# Mutating a minibinder against a Treponema primitia protein

The target is a putative plasmid stabilization system protein from Treponema primitia.

Target sequence: MRKIIWAKHGENAFDNILKYIIENSGSINASKVYDEIIGKIELLKSERVTTRKSQELLEIGINDVFEINVKPWKIYYKILNNNKLISIQYILDTRRNIEEVLLNLVIENKI

Starting binder: MTRAEKRRIARKIMREFRRRGRSAFHLRFARLQVEAIAKGRISEEHLREFEEAFGPDDDEIDEEFEREIDEIFDE

Predicted structure:
């Protein structure tokens, strides 16, 4: 089975999403979102599970980042260590300008 | 809502996430919630919804978690 690790900016993004929901919608709604995101990420522990690459990142020359959808969020990850390691790179709210957010992350060396 | 009531709800949150495992991420999410409670950033309506949705706070939590709650509530 693959091991899951979190890059710093992925952790921070998840924290910010959860903190926002906790403060604006309460712990019950935040727990539902937490469970959905974690549950989807847990599927990546299977070496047989792979999702498609991020089209937006491909268009700017980044070809090693995959995505999972958990509406309204996208989760970005890399597959490392000969398919034995998943590194969660970032989580973003797709109601934002995805291309702008991803470009800024690349410019800032955060993905 | 009283400080004691807020602490009781914080214990329920820690207990719930202890049951899901002791991974750093489960604890991190629990700490975010406890901090928001301690700093008054969650409405009383949402706190009562959480309390009503989960059963009695009968289980003990680890001393480590009790210390974490105390530290967060101290400032």
């Amino acid at each position: 089975m693959r091991k899951i690790i979190w890059a710093k900016h992925g952790e921070n993004a998840f924290d910010n999403i959860l903190k926002y929901i906790i403060e604006n919608s309460g712990s019950i709604n935040a727990s539902k979102v937490y469970d959905e995101i974690i549950g989807k990420i847990e599927l990546l522990k299977s070496e047989r599970v792979t999702t498609r690459k991020s089209q937006e990142l491909l268009e700017i020359g980044i070809n090693d980042v995959f995505e999972i959808n958990v509406k309204p969020w996208k989760i970005y990850y890399k597959i490392l260590n000969n398919n034995k390691l998943i590194s969660i790179q970032y989580i973003l709210d797709t109601r934002r300008n995805i291309e702008e957010v991803l470009l800024n992350l690349v410019i800032e060396n955060k993905i | 809502m009283t400080r004691a009531e807020k602490r009781r709800i914080a214990r329920k949150i820690m207990r719930e996430f202890r049951r899901r495992g002791r991974s750093a991420f489960h604890l991190r999410f629990a700490r975010l919630q406890v901090e928001a409670i301690a700093k008054g950033r969650i409405s009383e309506e949402h706190l009562r919804e959480f309390e009503e949705a989960f059963g009695p706070d009968d289980d003990e939590i680890d001393e480590e978690f009790e210390r974490e709650i105390d530290e967060i509530f101290d400032e």

Every structure and binding outcome here is computed, and none has been measured.

## F29Y and H46Q

Binder F29, on helix 2, nestles among target L18, I22, A30, S31 and Y34, while H46, on helix 3, rests against target S25 and G26. With F29Y and H46Q, the complex is predicted to form less readily. No reliable pose emerges. A hydroxyl may be awkward in the largely greasy patch around F29, but H46Q could also be responsible.

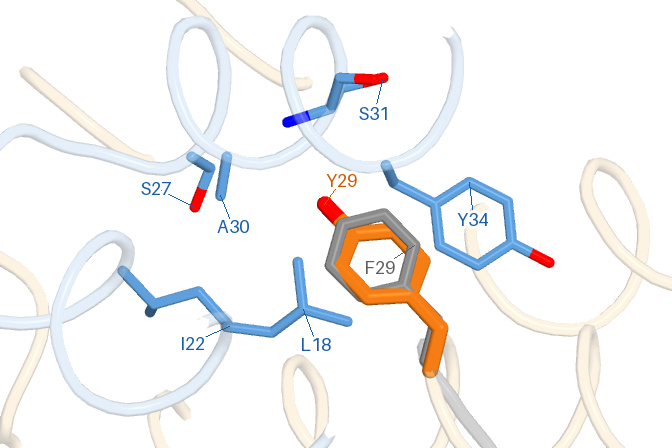
F29Y near target L18, I22 and Y34, with the old side chain gray, the new one orange and target residues blue. Dashes in these pictures mark polar contacts in a single prediction; the text counts only contacts that most of the models share.

## R28Q and F29V

Binder R28, beside F29 on helix 2, forms a salt bridge with target D15. Under R28Q and F29V, predicted affinity moves downward, and the binder's placement becomes uncertain. Glutamine lacks the charge and valine covers much less surface than phenylalanine, so either could hurt.

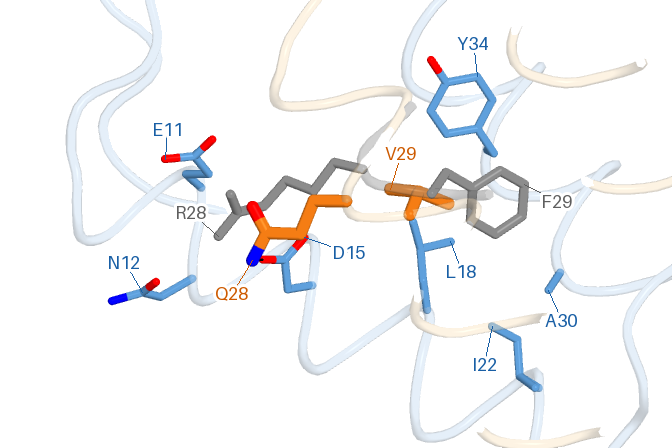
F29V and R28Q with target D15, L18, I22 and Y34.

## R28Q and E49K

This candidate pairs R28Q with a charge reversal at binder E49, a helix 3 residue that only grazes target I28. The variant loses predicted affinity and has no dependable pose. The missing charge opposite target D15 is the likelier cause, though R28Q is not tested alone.

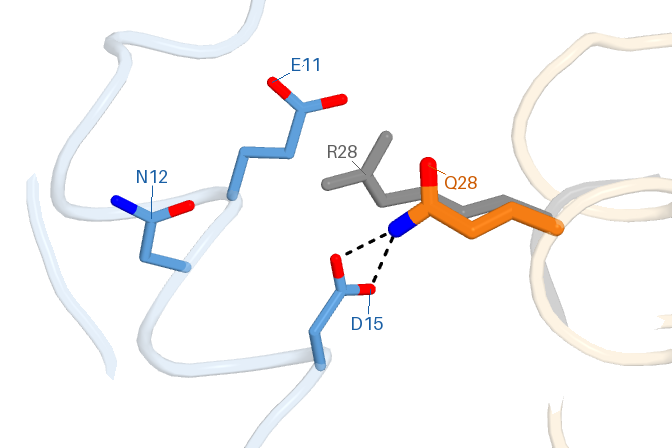
R28Q beside target E11, N12 and D15.

## R28L and F50M

Here the salt-bridging R28 becomes leucine, and binder F50, which lies against target S27 and I28 from helix 3, becomes methionine. The complex is expected to form less readily, and its geometry is unresolved. Leucine offers an acidic patch no charge partner, though F50M may contribute too.

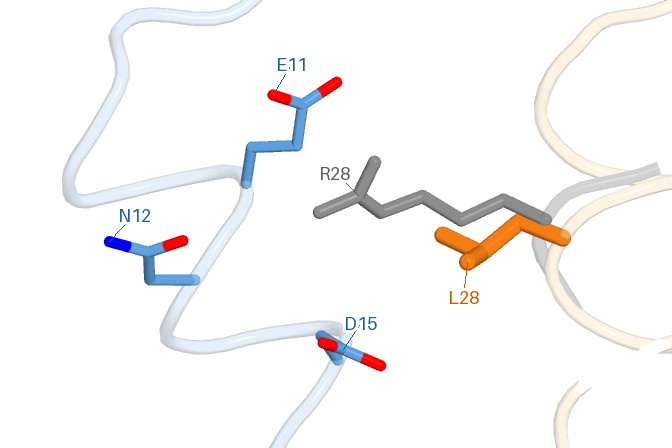
R28L beside target E11, N12 and D15.

## R20K and L32Y

Binder R20, on helix 1, pairs with target D35, and L32, on helix 2, touches target D15 and L18. Under R20K and L32Y, predicted affinity hardly moves, so the starting design remains the incumbent (the best so far).

K20 keeps the salt bridge, touches target Y34 and hydrogen-bonds to target S31. Y32 reaches target K19 and I22 and hydrogen-bonds to E23. Other contacts disappear, including binder H26's backbone hydrogen bond to target Y34, so gains and losses may cancel.

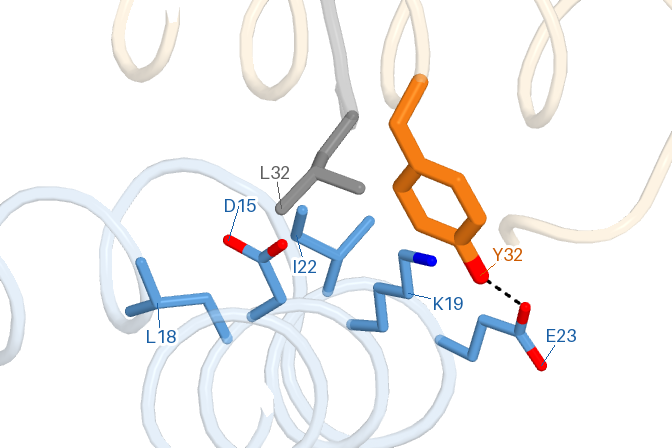
L32Y among target D15, L18, K19, I22 and E23.

## I42V and E52R

Binder I42, in the loop before helix 3, leans on target I22, while E52, on helix 3, has no persistent target contact. The I42V/E52R variant gains predicted affinity and becomes the incumbent.

V42 only brushes target I22 and R52 finds no lasting partner, so the contacts don't explain the gain. Both mutations carry forward.

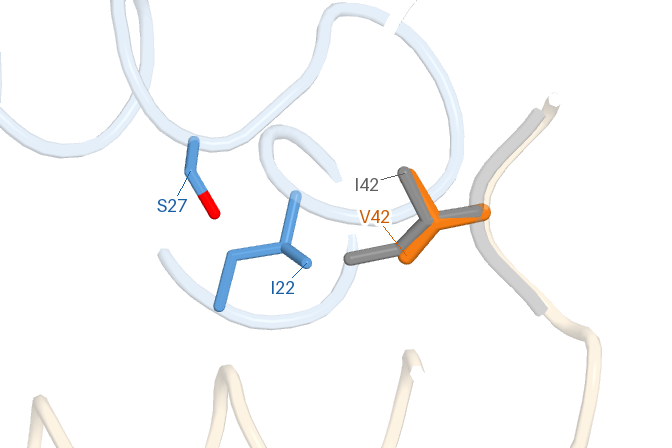
I42V near target I22 and S27.

## F17L and F29W

Binder F17, on helix 1, touches target Y34, which also borders the F29 site. With F17L and F29W, the complex is predicted to form far less readily, and no convincing pose remains. Tryptophan may be too bulky for the site, while leucine removes another aromatic neighbor of target Y34.

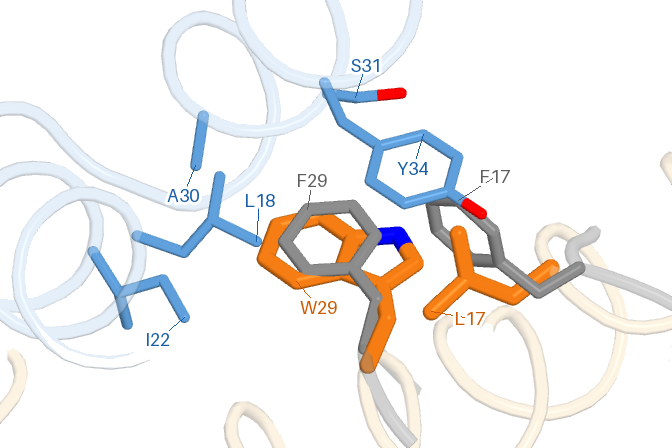
F29W and F17L around target L18, I22 and Y34.

## R28K and A36L

In the incumbent, R28 bridges to both target E11 and D15, and binder A36, on helix 2, just reaches target I22. Under R28K and A36L, computed affinity drops.

K28 keeps both salt bridges, and L36 contacts target K19 and I22. However, binder F29 loses target I22 and binder L32 loses target D15. The larger leucine may disturb its neighbors, or lysine may be an imperfect substitute for arginine.

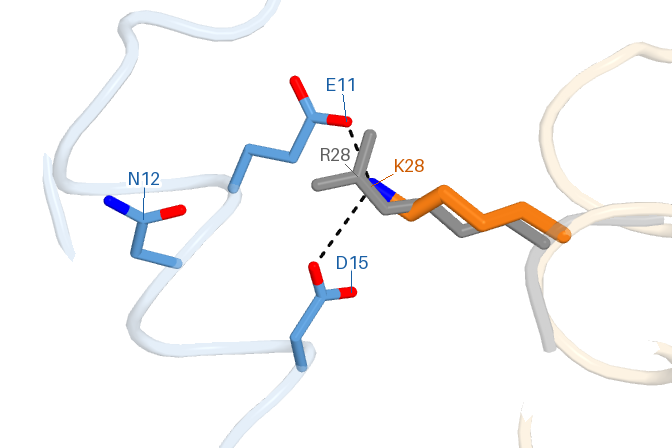
R28K facing target E11, N12 and D15.

## L32I and R41Q

Binder L32 now lies against target D15, L18 and K19, and loop residue R41 against target E23. The L32I/R41Q variant loses a great deal of predicted affinity and cannot be placed reliably. Isoleucine branches close to the backbone and may fit this helix position poorly, while glutamine removes a positive charge near an acid.

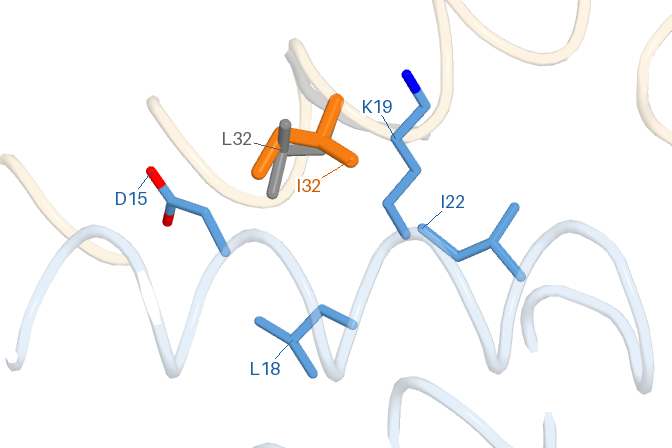
L32I beside target D15, L18, K19 and I22.

## F29Y and Q33E

F29Y returns, this time with a mutation at binder Q33, which touches target I22 from helix 2 and hydrogen-bonds to target S27. The complex is predicted to form less readily.

Y29 hydrogen-bonds to the backbone of target S31 but loses I22. E33 keeps the old glutamine's contacts. Tyrosine can therefore fit, but its new bond may not repay the lost hydrophobic contact, and the charge on E33 could carry its own cost.

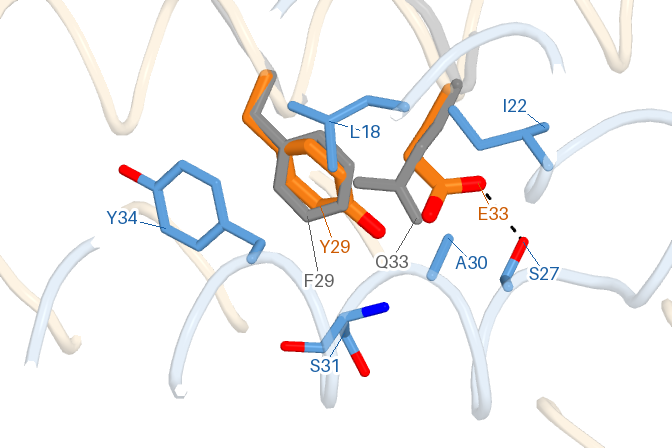
F29Y and Q33E with target L18, I22, S27, S31 and Y34.

## F25Y and A53E

Binder F25, early in helix 2, touches target W6 and F14 and makes a backbone hydrogen bond to Y34. A53, on helix 3, meets target I28. Under F25Y and A53E, predicted affinity stays about level, and the incumbent stands.

Y25 lies against target W6 and Y34, E53 still meets target I28, and binder R41 gains a salt bridge to target E23. Both mutated positions seem to tolerate more polar side chains.

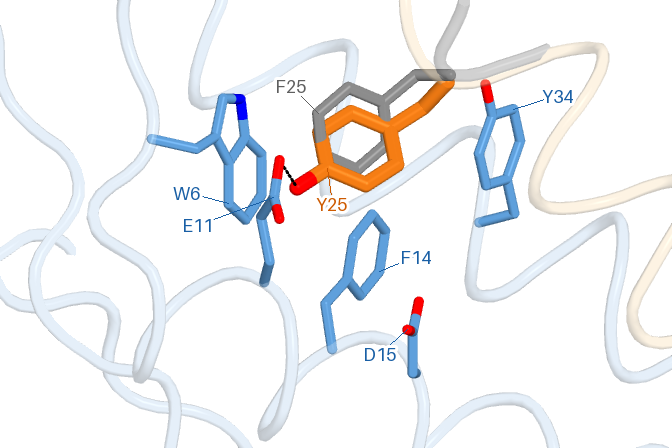
F25Y near target W6, F14 and Y34.

## F29L and A36P

These mutations replace the ring between target L18, I22 and Y34, and the alanine at the edge of target I22. The variant suffers a large predicted loss of affinity, with no trustworthy pose. Proline this far into helix 2 probably distorts it, so the result says little about leucine alone.

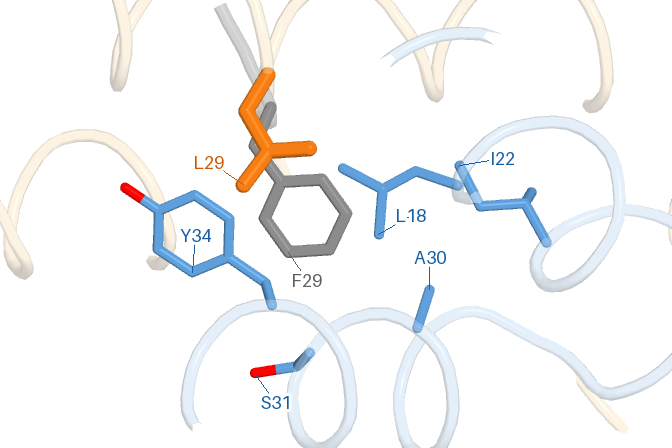
F29L among target L18, I22, A30, S31 and Y34.

## R20E and R41A

Binder R20 bridges to target D35, and R41 rests against target E23. With R20E and R41A, the complex is expected to form less readily.

E20 has no lasting target contact, plausibly because target D35 repels it. A41 still touches target E23, which picks up a salt bridge from binder K39. That compensation makes R20E the stronger suspect.

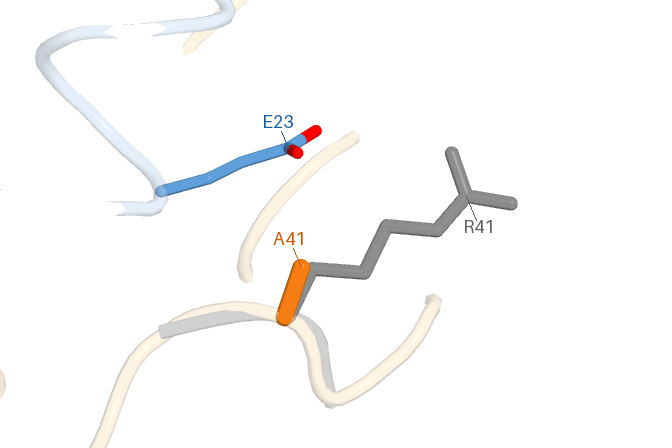
R41A next to target E23.

## F25P and H26A

Binder F25 sits against target W6 and F14, and its neighbor H26 holds target Y34 through packing and both side-chain and backbone hydrogen bonds. Under F25P and H26A, predicted affinity moves upward, and both mutations pass into the new incumbent.

P25 rests on target Y34, and A26 keeps the backbone bond. Binder L32 loses target L18 and K19, and binder R41 comes close to the like-charged target K19, so the contacts alone don't explain the gain. Proline often suits a helix's first turn and alanine favors helices, so the pair may steady the backbone that meets target Y34.

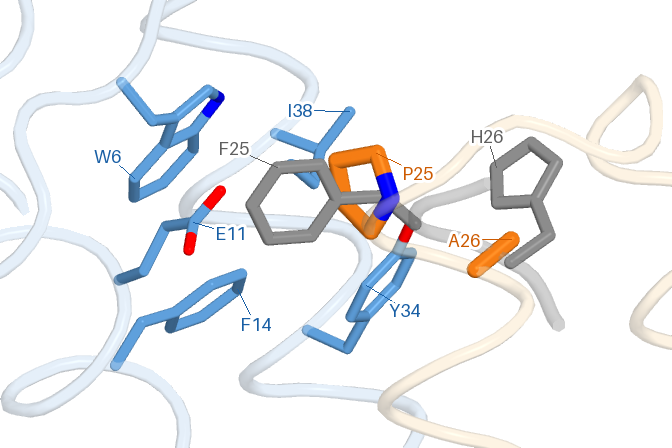
F25P and H26A near target W6, F14 and Y34.

## S23H and R41N

Binder S23, in the loop before helix 2, skims target Y34, while R41 lies between target K19 and E23. The S23H/R41N variant loses predicted affinity.

H23 still only skims target Y34, and N41 keeps contact with target E23 without the like-charge pairing. The contacts offer no clear reason for the loss.

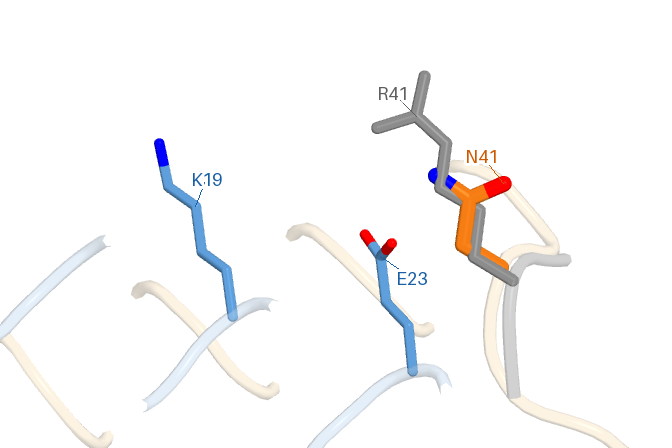
R41N near target K19 and E23.

## F29R and F50H

Binder F29 still occupies the patch around target L18, I22 and Y34, and F50 lies against target S27 and I28. With F29R and F50H, the complex is predicted to form much less readily, and no pose is credible. Burying arginine among hydrophobic residues is probably costly, although F50H is not separately tested.

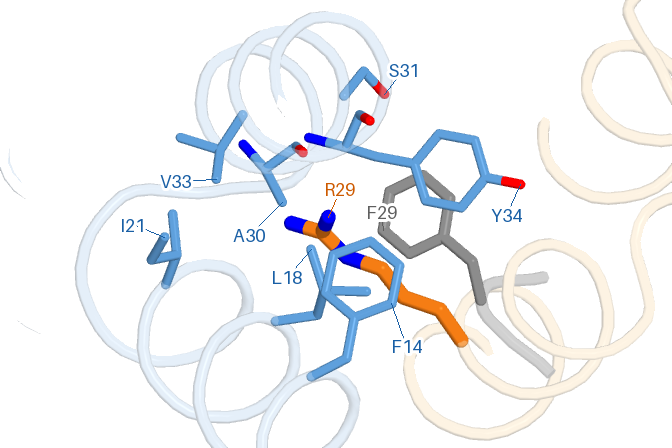
F29R laid onto the earlier design's pose, near target F14, L18, I21 and Y34.

## V42I and F50Q

Binder V42 is only lightly in touch with target I22, and F50 covers target S27 and I28. Under V42I and F50Q, predicted affinity rises, making this candidate the incumbent.

The restored I42 sits against target I22 again. Q50 keeps target S27 but releases I28, and binder Q33 gains packing with target S27. A polar residue may suit that serine's surroundings, though neither mutation can take sole credit.

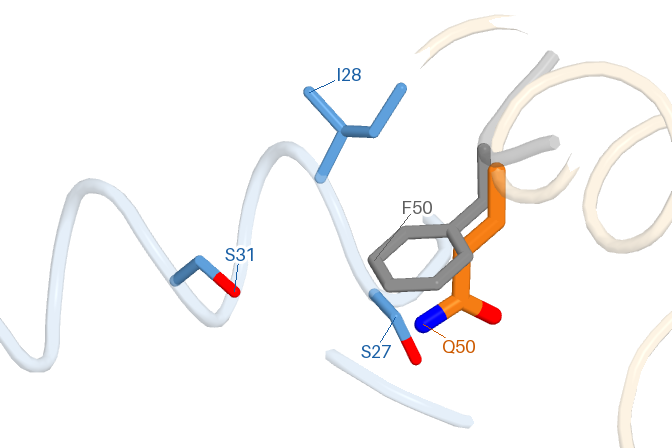
F50Q beside target S27, I28 and S31.

## The final design and what the target wants

That last candidate is the best overall, with a confidently modelled interface and much better predicted binding than the start. It carries F25P, H26A, F50Q and E52R.

Final binder: MTRAEKRRIARKIMREFRRRGRSAPALRFARLQVEAIAKGRISEEHLREQERAFGPDDDEIDEEFEREIDEIFDE

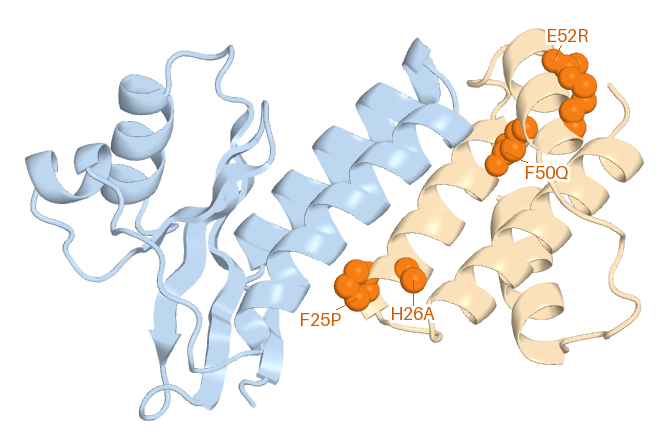
The final complex, with the target pale blue, the binder pale orange and side chains that differ from the start as orange spheres.

The predictions favor an interface built on binder helix 2, with phenylalanine at 29 against target L18, I22, A30, S31 and Y34. Every candidate that replaces it fares worse, whether the substitute is smaller, larger or charged. Around it, they favor arginine at binder 28 for target E11 and D15, a positive residue at binder 20 for target D35, and glutamine at binder 33 for target I22 and S27.

At the edges, they favor compact proline and alanine at binder 25 and 26, preserving the backbone bond to target Y34, and isoleucine at 42 together with glutamine at 50. They argue against neutralizing binder 28, putting an acid opposite target D35, placing proline deep in helix 2, or trading away binder R41, whose replacements all appear in losing candidates. Since every candidate changes two residues, each single-position preference is an inference.